Designing an antibody Fv against Phascolarctobacterium shikimate kinase

This site on shikimate kinase from Phascolarctobacterium mixes acidic, basic and nonpolar side chains across helices, loops and a strand. A binder has to cover the nonpolar surface while offering suitable partners to charges of both signs. Every structure and outcome here is computed: a prediction, not an assay, decides each comparison.

Target: MKNIVLIGMPGCGKSTFGKRMAKRLQLPFYDADTVLEEREQRTIKAFFAESEDAFRAAETRTLAYLAECDGAVIATGGGAVKRAENMELLKRGGVVVFIDRKPENIIGCIAGDARPLLAADKQKLYTLYNERIALYRRYADYTIDNNGDFGRVLHELLNIAAKLEG

Starting Fv: VH: EVQLQQSGAELVRAGSSVKMSCKASGYTFTHYQMNWVKQRPGQGLEWIGYIWINFGWIKYNEKFKGKTTLTVDKSSSTAYMQLRSLTSEDSAVYFCARMPSIGGFDERDYWGQGTTLTVSS VL: DIQMTQTTSSLSASLGDRVTISCRASQDIDNRLNWYQQKPDGTVSLLIYYANNLQSGVPSRFSGSGSGTDYSLTISNLEQEDIATYFCQQYIGGSRTFGGGTKLEIK

The predicted pose of the binder on its target:
Amino acid sequence: MKNIVLIGMPGCGKSTFGKRMAKRLQLPFYDADTVLEEREQRTIKAFFAESEDAFRAAETRTLAYLAECDGAVIATGGGAVKRAENMELLKRGGVVVFIDRKPENIIGCIAGDARPLLAADKQKLYTLYNERIALYRRYADYTIDNNGDFGRVLHELLNIAAKLEG
Amino acid sequence: EVQLQQSGAELVRAGSSVKMSCKASGYTFTHYQMNWVKQRPGQGLEWIGYIWINFGWIKYNEKFKGKTTLTVDKSSSTAYMQLRSLTSEDSAVYFCARMPSIGGFDERDYWGQGTTLTVSS
Amino acid sequence: DIQMTQTTSSLSASLGDRVTISCRASQDIDNRLNWYQQKPDGTVSLLIYYANNLQSGVPSRFSGSGSGTDYSLTISNLEQEDIATYFCQQYIGGSRTFGGGTKLEIK
């Protein structure tokens, strides 16, 4: 069975929807960042303190392992698309689904509303989205719009899974 | 419902080995880790190790390397723990547990009822 | 290896009290910390995961706080059913280490 690989921005719902999808389909769920930390015996924070390249190398090693799964739901880190090697590994046995959530909706969810985000923090999130949206679209086999109802997103994910079985 | 059913109490002689079991039901056994925990009478919990069943990855607490062997039988959804070269220090209750070790994504832990091991001289 | 210290091994409190149980890690564990409850009958269950997230089905009088090396479990409005031993557990780097436990008794 092909893996179902979720890509998208930090805060787009990859883990939330991935867990729900995996539970409904009775498939294993893996958050790549969590698997990375357990396998490497280091936190992502510690990797970045060394260098971003150190983290990206560990990320590629982790995704190489996850790509060997048979019928898993895999939530990737937001920057997994930055290395073409990662996406080549994941596409060999998997279908890539981009969960597209606009920065304004990510900001709204995170902030709750106790205090407004600084304009610089909002701008960084928009900058990140603009830098990566072309990569997400390039590698996606399917795109799901997560700027509305939670139940609709899960329904669309389950429909994609049904197509893979048919 | 999720259940972890452990094998019964064991009374064994010092120097021997013992193998205890933990049978999982109510979920897909191979999708999760299985952890083992030791608790001596009147003392705290001590993590022994886990097996990440789908990958076959095993991690031991350093204190238990050489003392313990963790295995699974995927066809019967059963995890096993063997302890060797038993001493009185090994007398304890041993739990199997499914812990939320992957970022809490599963949200719920499940514990077996414990297996009491008594090591006699 | 990461050491987890609960300096208070036992604690007595009255019904309705607010109780705080402390846990310190020997190094920064970046919130990779769980709190477990063990009832007198030996039953173990998770209360708090990732330092401050309440497990489903756990009463809201339980809360977790802290960061870095210092973490706390707070029980507000202590009830009879809260008689138990409380363990913190770190899980950074794939290892798992429990603290020594804090036994809570009702006066």

Numbering is sequential along each chain rather than by an antibody scheme. Binder residues are marked VH or VL, and unmarked residues belong to the target.

In the starting design, CDR-H2 rests VH Trp52, VH Phe55 and VH Trp57 on a patch around Tyr30, Val35 and Tyr65. VH Gln33 hydrogen-bonds to Glu38, while VL Arg32 and VL Arg96 form salt bridges with Glu37 and Glu38, respectively. Each step modifies the best design so far, the current lead.

The first step is VH F105Y, and the variant is predicted to engage the target more strongly than the starting design. In CDR-H3, VH Phe105 packs against Lys19 and Phe29, whereas the tyrosine keeps only Phe29. Its hydroxyl may suit a partly exposed position, but the contacts do not explain the gain. This variant becomes the current lead.

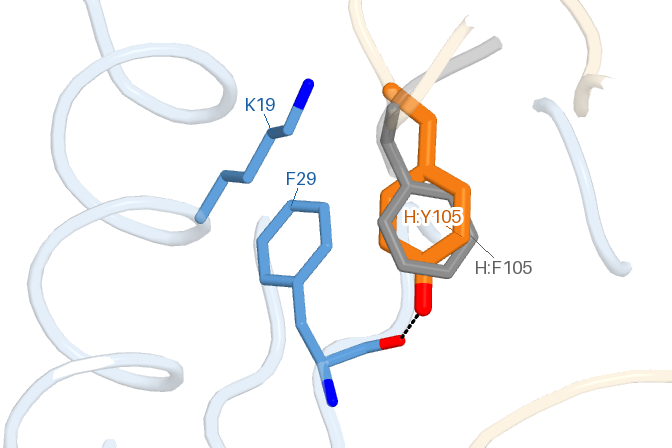
VH F105Y beside target Lys19 and Phe29, with the old side chain in gray, the new one in orange and target residues in blue. In every panel, a dashed line is a polar contact in that particular model; the description keeps to bonds found in a majority of the models.

The binder bearing VH Y50H/D106V is predicted to underperform the current lead by a wide margin. VH Tyr50 in CDR-H2 hydrogen-bonds to Glu38, which the shorter histidine only grazes. Neither residue at VH 106 has a steady target contact. The salt bridges from VH Glu107 to Lys19 and from VL Arg96 to Glu38 also disappear. Poorer pairing of Glu38 is a plausible cause, though the substitutions cannot be separated. Both are dropped.

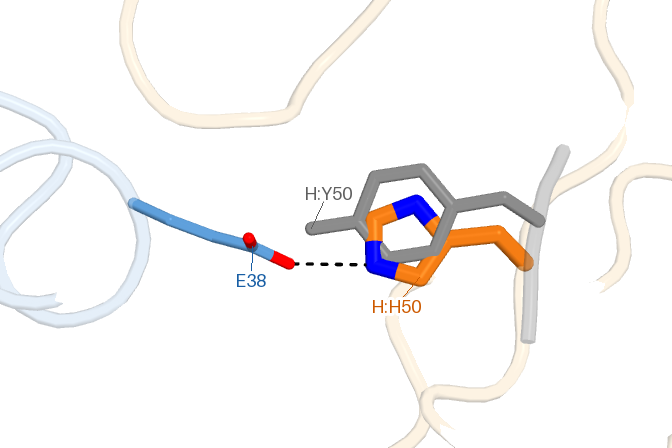
VH Y50H with target Glu38.

Next to the current lead, the VH S101R variant is predicted to bind worse. VH Ser101 in CDR-H3 has no steady contact, while arginine reaches far enough to hydrogen-bond to the Phe29 backbone. VH Lys59 gains a hydrogen bond to Gln41, but VH Glu107 loses its salt bridge to Lys19. The exchange appears not to pay in this background, and the lead stands.

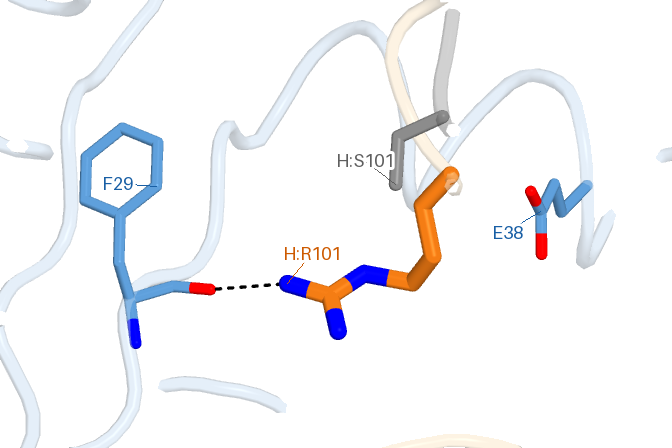
VH S101R with target Phe29 and Glu38.

The VH I102E variant is expected to associate less readily than the current lead. VH Ile102 in CDR-H3 packs against Thr34 and Glu38, and its replacement puts a carboxylate close to Glu37. In this pose, repulsion and lost packing probably outweigh new hydrogen bonds from VH Lys59 to Gln41 and from VH Tyr105 to Arg20. The isoleucine stays.

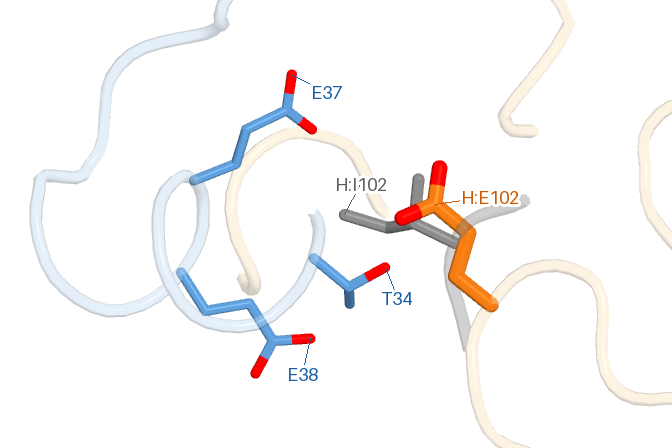
VH I102E with target Thr34, Glu37 and Glu38.

With VH F55N, the binder is predicted to engage the target far less strongly than the current lead. VH Phe55 lies against Tyr30, Leu66 and Cys69, a largely nonpolar surface that a small amide would cover poorly. The variant has no reliable modelled pose, so this reading rests on the old contacts alone. It is discarded.

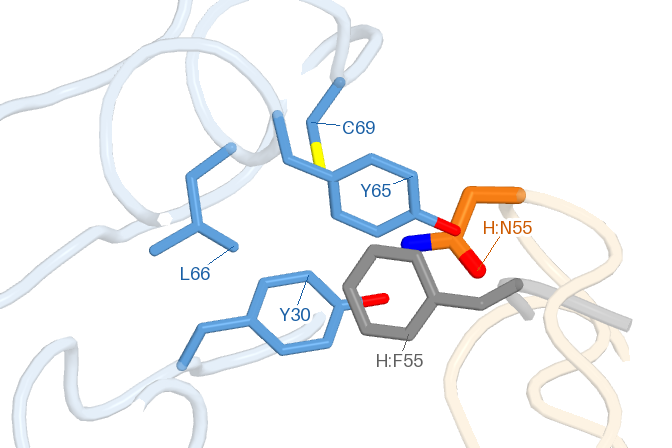
VH F55N with target Tyr30, Tyr65, Leu66 and Cys69.

The binder bearing VL D30E/G94H falls far short of the current lead in the prediction. VL Asp30 in CDR-L1 forms a salt bridge with Lys45, and VL Gly94 in CDR-L3 just brushes Glu38. The variant cannot be placed with confidence. A longer acid might misalign the salt bridge, or histidine might crowd the loop, but neither explanation is isolated. Neither substitution is kept.

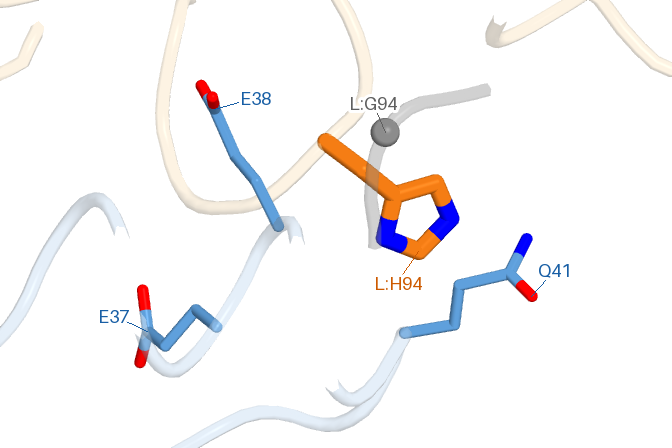
VL G94H with target Glu37, Glu38 and Gln41.

Compared with the current lead, the VH F55M/VL G94H variant is predicted to bind much worse, again with an uncertain pose. Methionine is nonpolar but lacks the flat ring that VH Phe55 sets against Tyr30, Leu66 and Cys69. Because the histidine is also present in the preceding step, it could account for both results, and methionine cannot be judged alone. The lead is unchanged.

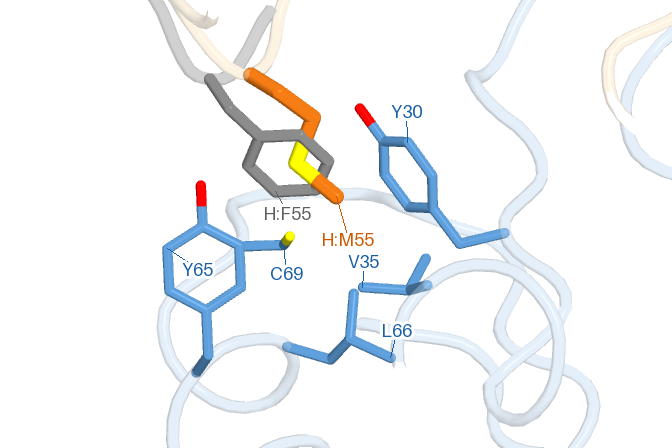
VH F55M with target Tyr30, Val35, Tyr65, Leu66 and Cys69.

The VH W52Y variant is expected to associate far less readily than the current lead. VH Trp52 spans Tyr30, Val35 and Glu38, linking the nonpolar patch to the acidic part of the helix. No dependable pose emerges with tyrosine, which suggests that the breadth of the indole matters and aromatic character alone is not enough. Tryptophan is retained.

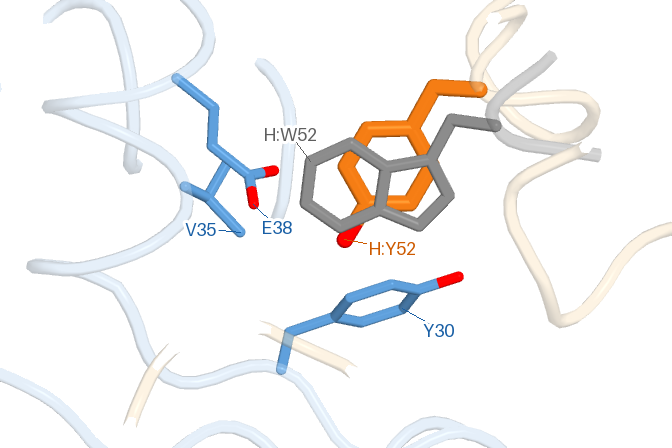
VH W52Y with target Tyr30, Val35 and Glu38.

The VH S101R/VL G93V variant is predicted to engage the target more strongly than the current lead. VL Gly93 in CDR-L3 only skims the target, while valine packs against Glu37, Gln41, Arg42 and Thr43 and makes a backbone hydrogen bond to Gln41. VH Arg101 again bonds to the Phe29 backbone. Hydrogen bonds also form from the VH Gly104 backbone to Lys19 and from VH Tyr105 to the Leu27 backbone, although the VH Glu107 and VL Arg96 salt bridges go.

Since VH S101R alone fares worse on the same lead, the valine makes the difference, probably by filling space beside the target's loop. Both substitutions are carried forward.

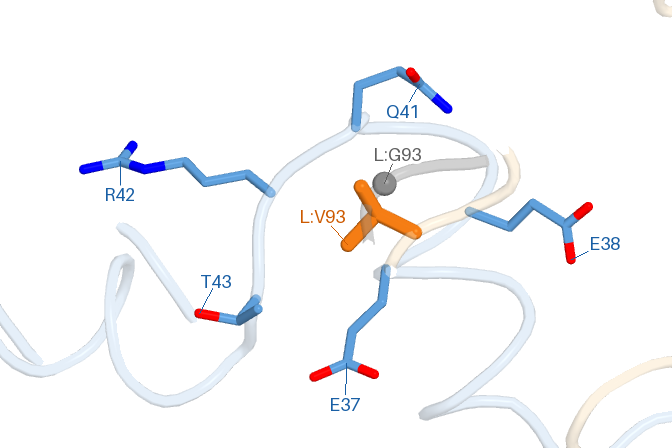
VL G93V with target Glu37, Glu38, Gln41, Arg42 and Thr43.

The binder bearing VH Y105S/VL G94D is predicted to underperform the current lead badly. VH Tyr105 now packs against Lys19, Ala22, Lys23 and Phe29 besides bonding to Leu27, and serine keeps only a faint touch on Lys19. The hydrogen bonds of VH Arg101 and VH Gly104 vanish too. VL Asp94 packs against Glu38 and Gln41 and hydrogen-bonds to the latter, and VL Arg96 regains Glu38. Either the missing ring or an acid placed beside Glu38 could be responsible, and the pair is dropped.

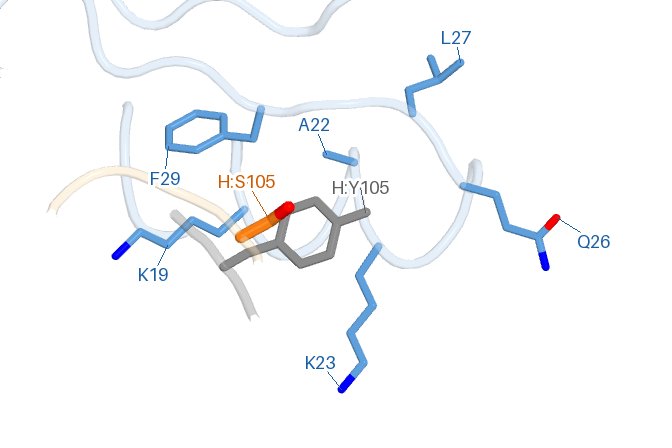
VH Y105S with target Lys19, Ala22, Lys23, Gln26, Leu27 and Phe29.

Next to the current lead, the VH G103Y variant is predicted to bind about equally well. VH Gly103 in CDR-H3 has only glancing contacts, whereas tyrosine hydrogen-bonds to Glu37 in a shifted pose. VH Phe55 trades Leu66 and Cys69 for Tyr65, VH Trp57 hydrogen-bonds to Tyr65, and VH Ile102 meets Phe29, while VH Gly104 loses Lys19. Gains and losses seem to cancel, so the glycine stays.

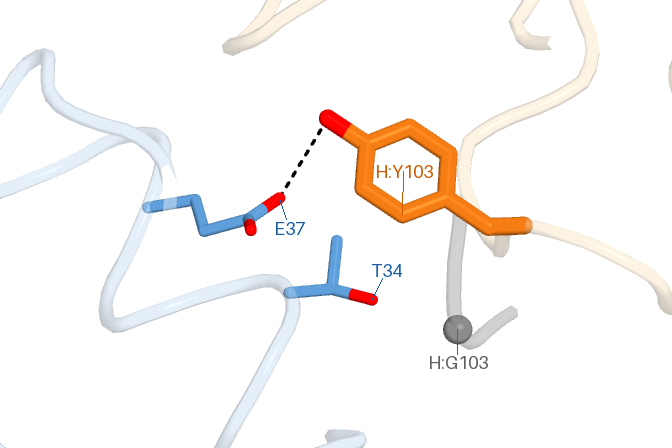
VH G103Y with target Thr34 and Glu37, the old binder overlaid on the new pose.

Tried on the current lead, VH I102E gives a variant expected to associate more readily. The isoleucine's packing on Thr34 is lost, and this time the glutamate has no steady target contact. The pose shifts: VH Phe55 leaves Cys69 for Val35 and Tyr65, VH Trp57 hydrogen-bonds to Tyr65, and VH Arg101 and VH Gly104 lose their hydrogen bonds. The benefit thus looks indirect, perhaps from reseating CDR-H2 without the earlier repulsion at Glu37. The same substitution can change sign with its background, and here it joins the lead.

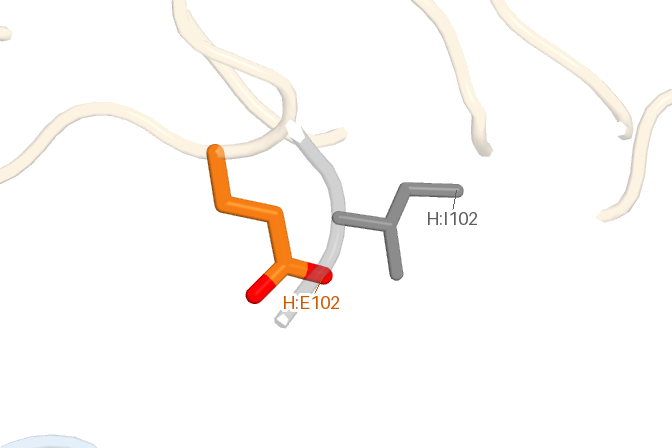
VH I102E with the old binder overlaid on the new pose and no target residue near enough to draw.

The VH Q33Y/W57F variant is predicted to engage the target far less strongly than the current lead. In CDR-H1, tyrosine preserves the hydrogen bond from VH Gln33 to Glu38 and adds packing there. VH Trp57 covers Val35, Glu38, Arg39 and Tyr65, but phenylalanine keeps only Arg39 and has no ring NH to bond with Tyr65. As the pose moves, VH Trp52 loses Glu38, VH Phe55 swaps Val35 for Cys69, and VH Asp106 moves from Arg20 to Lys23. The smaller ring is a likely cause, though crowding by the tyrosine may contribute. Neither is kept.

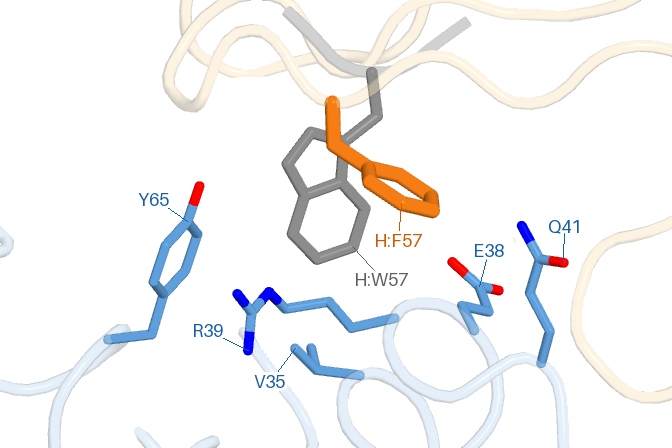
VH W57F with target Val35, Glu38, Arg39, Gln41 and Tyr65.

The binder bearing VH N54I is predicted to underperform the current lead. VH Asn54 in CDR-H2 hydrogen-bonds to Tyr30, and isoleucine can only pack against it. Tyr30 apparently prefers a polar partner here among the surrounding aromatic rings, so the asparagine remains.

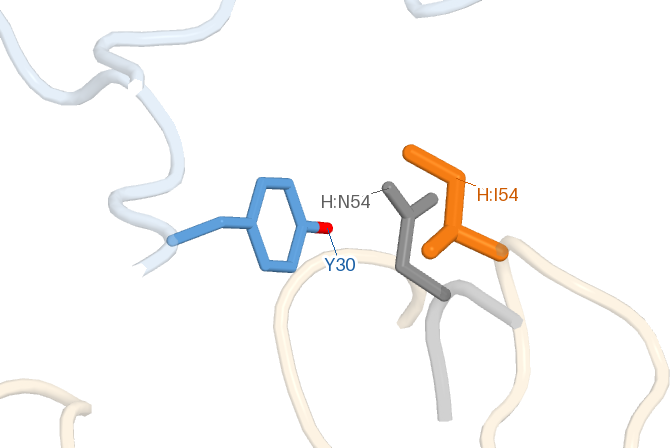
VH N54I with target Tyr30.

Against the current lead, the VH R101N/VL N53Q variant is predicted to bind about as well. VH Arg101 now packs against Thr34, while asparagine scarcely reaches Thr34 and Glu38, and VH Glu102 gains a hydrogen bond to Thr34. In CDR-L2, VL Asn53 has no steady contact and glutamine merely brushes Asp113 and Ala114. The arginine seems replaceable in this combination, but the lead stands.

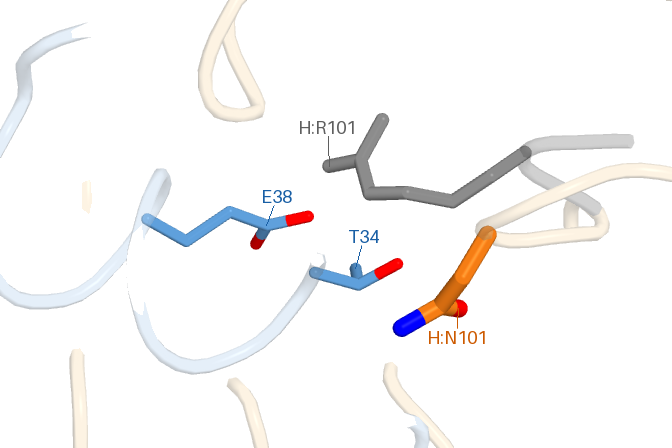
VH R101N with target Thr34 and Glu38.

The best design overall carries VH S101R/I102E/F105Y and VL G93V. It has a confidently modelled interface and is predicted to bind far better than the start.

Final Fv: VH: EVQLQQSGAELVRAGSSVKMSCKASGYTFTHYQMNWVKQRPGQGLEWIGYIWINFGWIKYNEKFKGKTTLTVDKSSSTAYMQLRSLTSEDSAVYFCARMPREGGYDERDYWGQGTTLTVSS VL: DIQMTQTTSSLSASLGDRVTISCRASQDIDNRLNWYQQKPDGTVSLLIYYANNLQSGVPSRFSGSGSGTDYSLTISNLEQEDIATYFCQQYIVGSRTFGGGTKLEIK

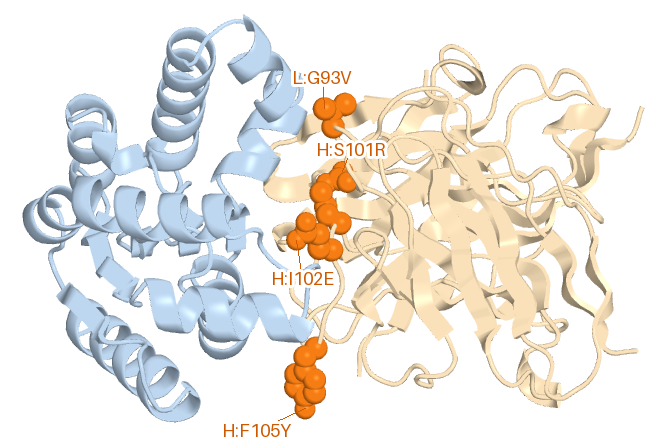
The final complex, with the target in pale blue, the binder in pale orange and side chains that differ from the start as orange spheres.

The predictions favor large aromatic side chains in CDR-H2 over Tyr30, Val35, Tyr65 and Leu66: tryptophan at VH 52, phenylalanine at VH 55 and, less cleanly tested, tryptophan at VH 57. They also favor a hydrogen-bonding amide at VH 54 and a compact nonpolar residue at VL 93 against the loop from Gln41 to Thr43. The best model pairs Glu38 with VH Gln33 and VH Tyr50, Glu37 with VL Arg32, Arg20 with VH Asp106, and Lys45 with VL Asp28.

CDR-H3 depends more on context. Tyrosine is preferred at VH 105, though it is not among the main final contacts, and glutamate at VH 102 helps only in the pose where it avoids Glu37. The predictions argue against shrinking the CDR-H2 rings or placing an acid beside Glu37. Replacing VL Gly94 also calls for caution, since every variant that does so fares far worse, albeit always alongside another substitution.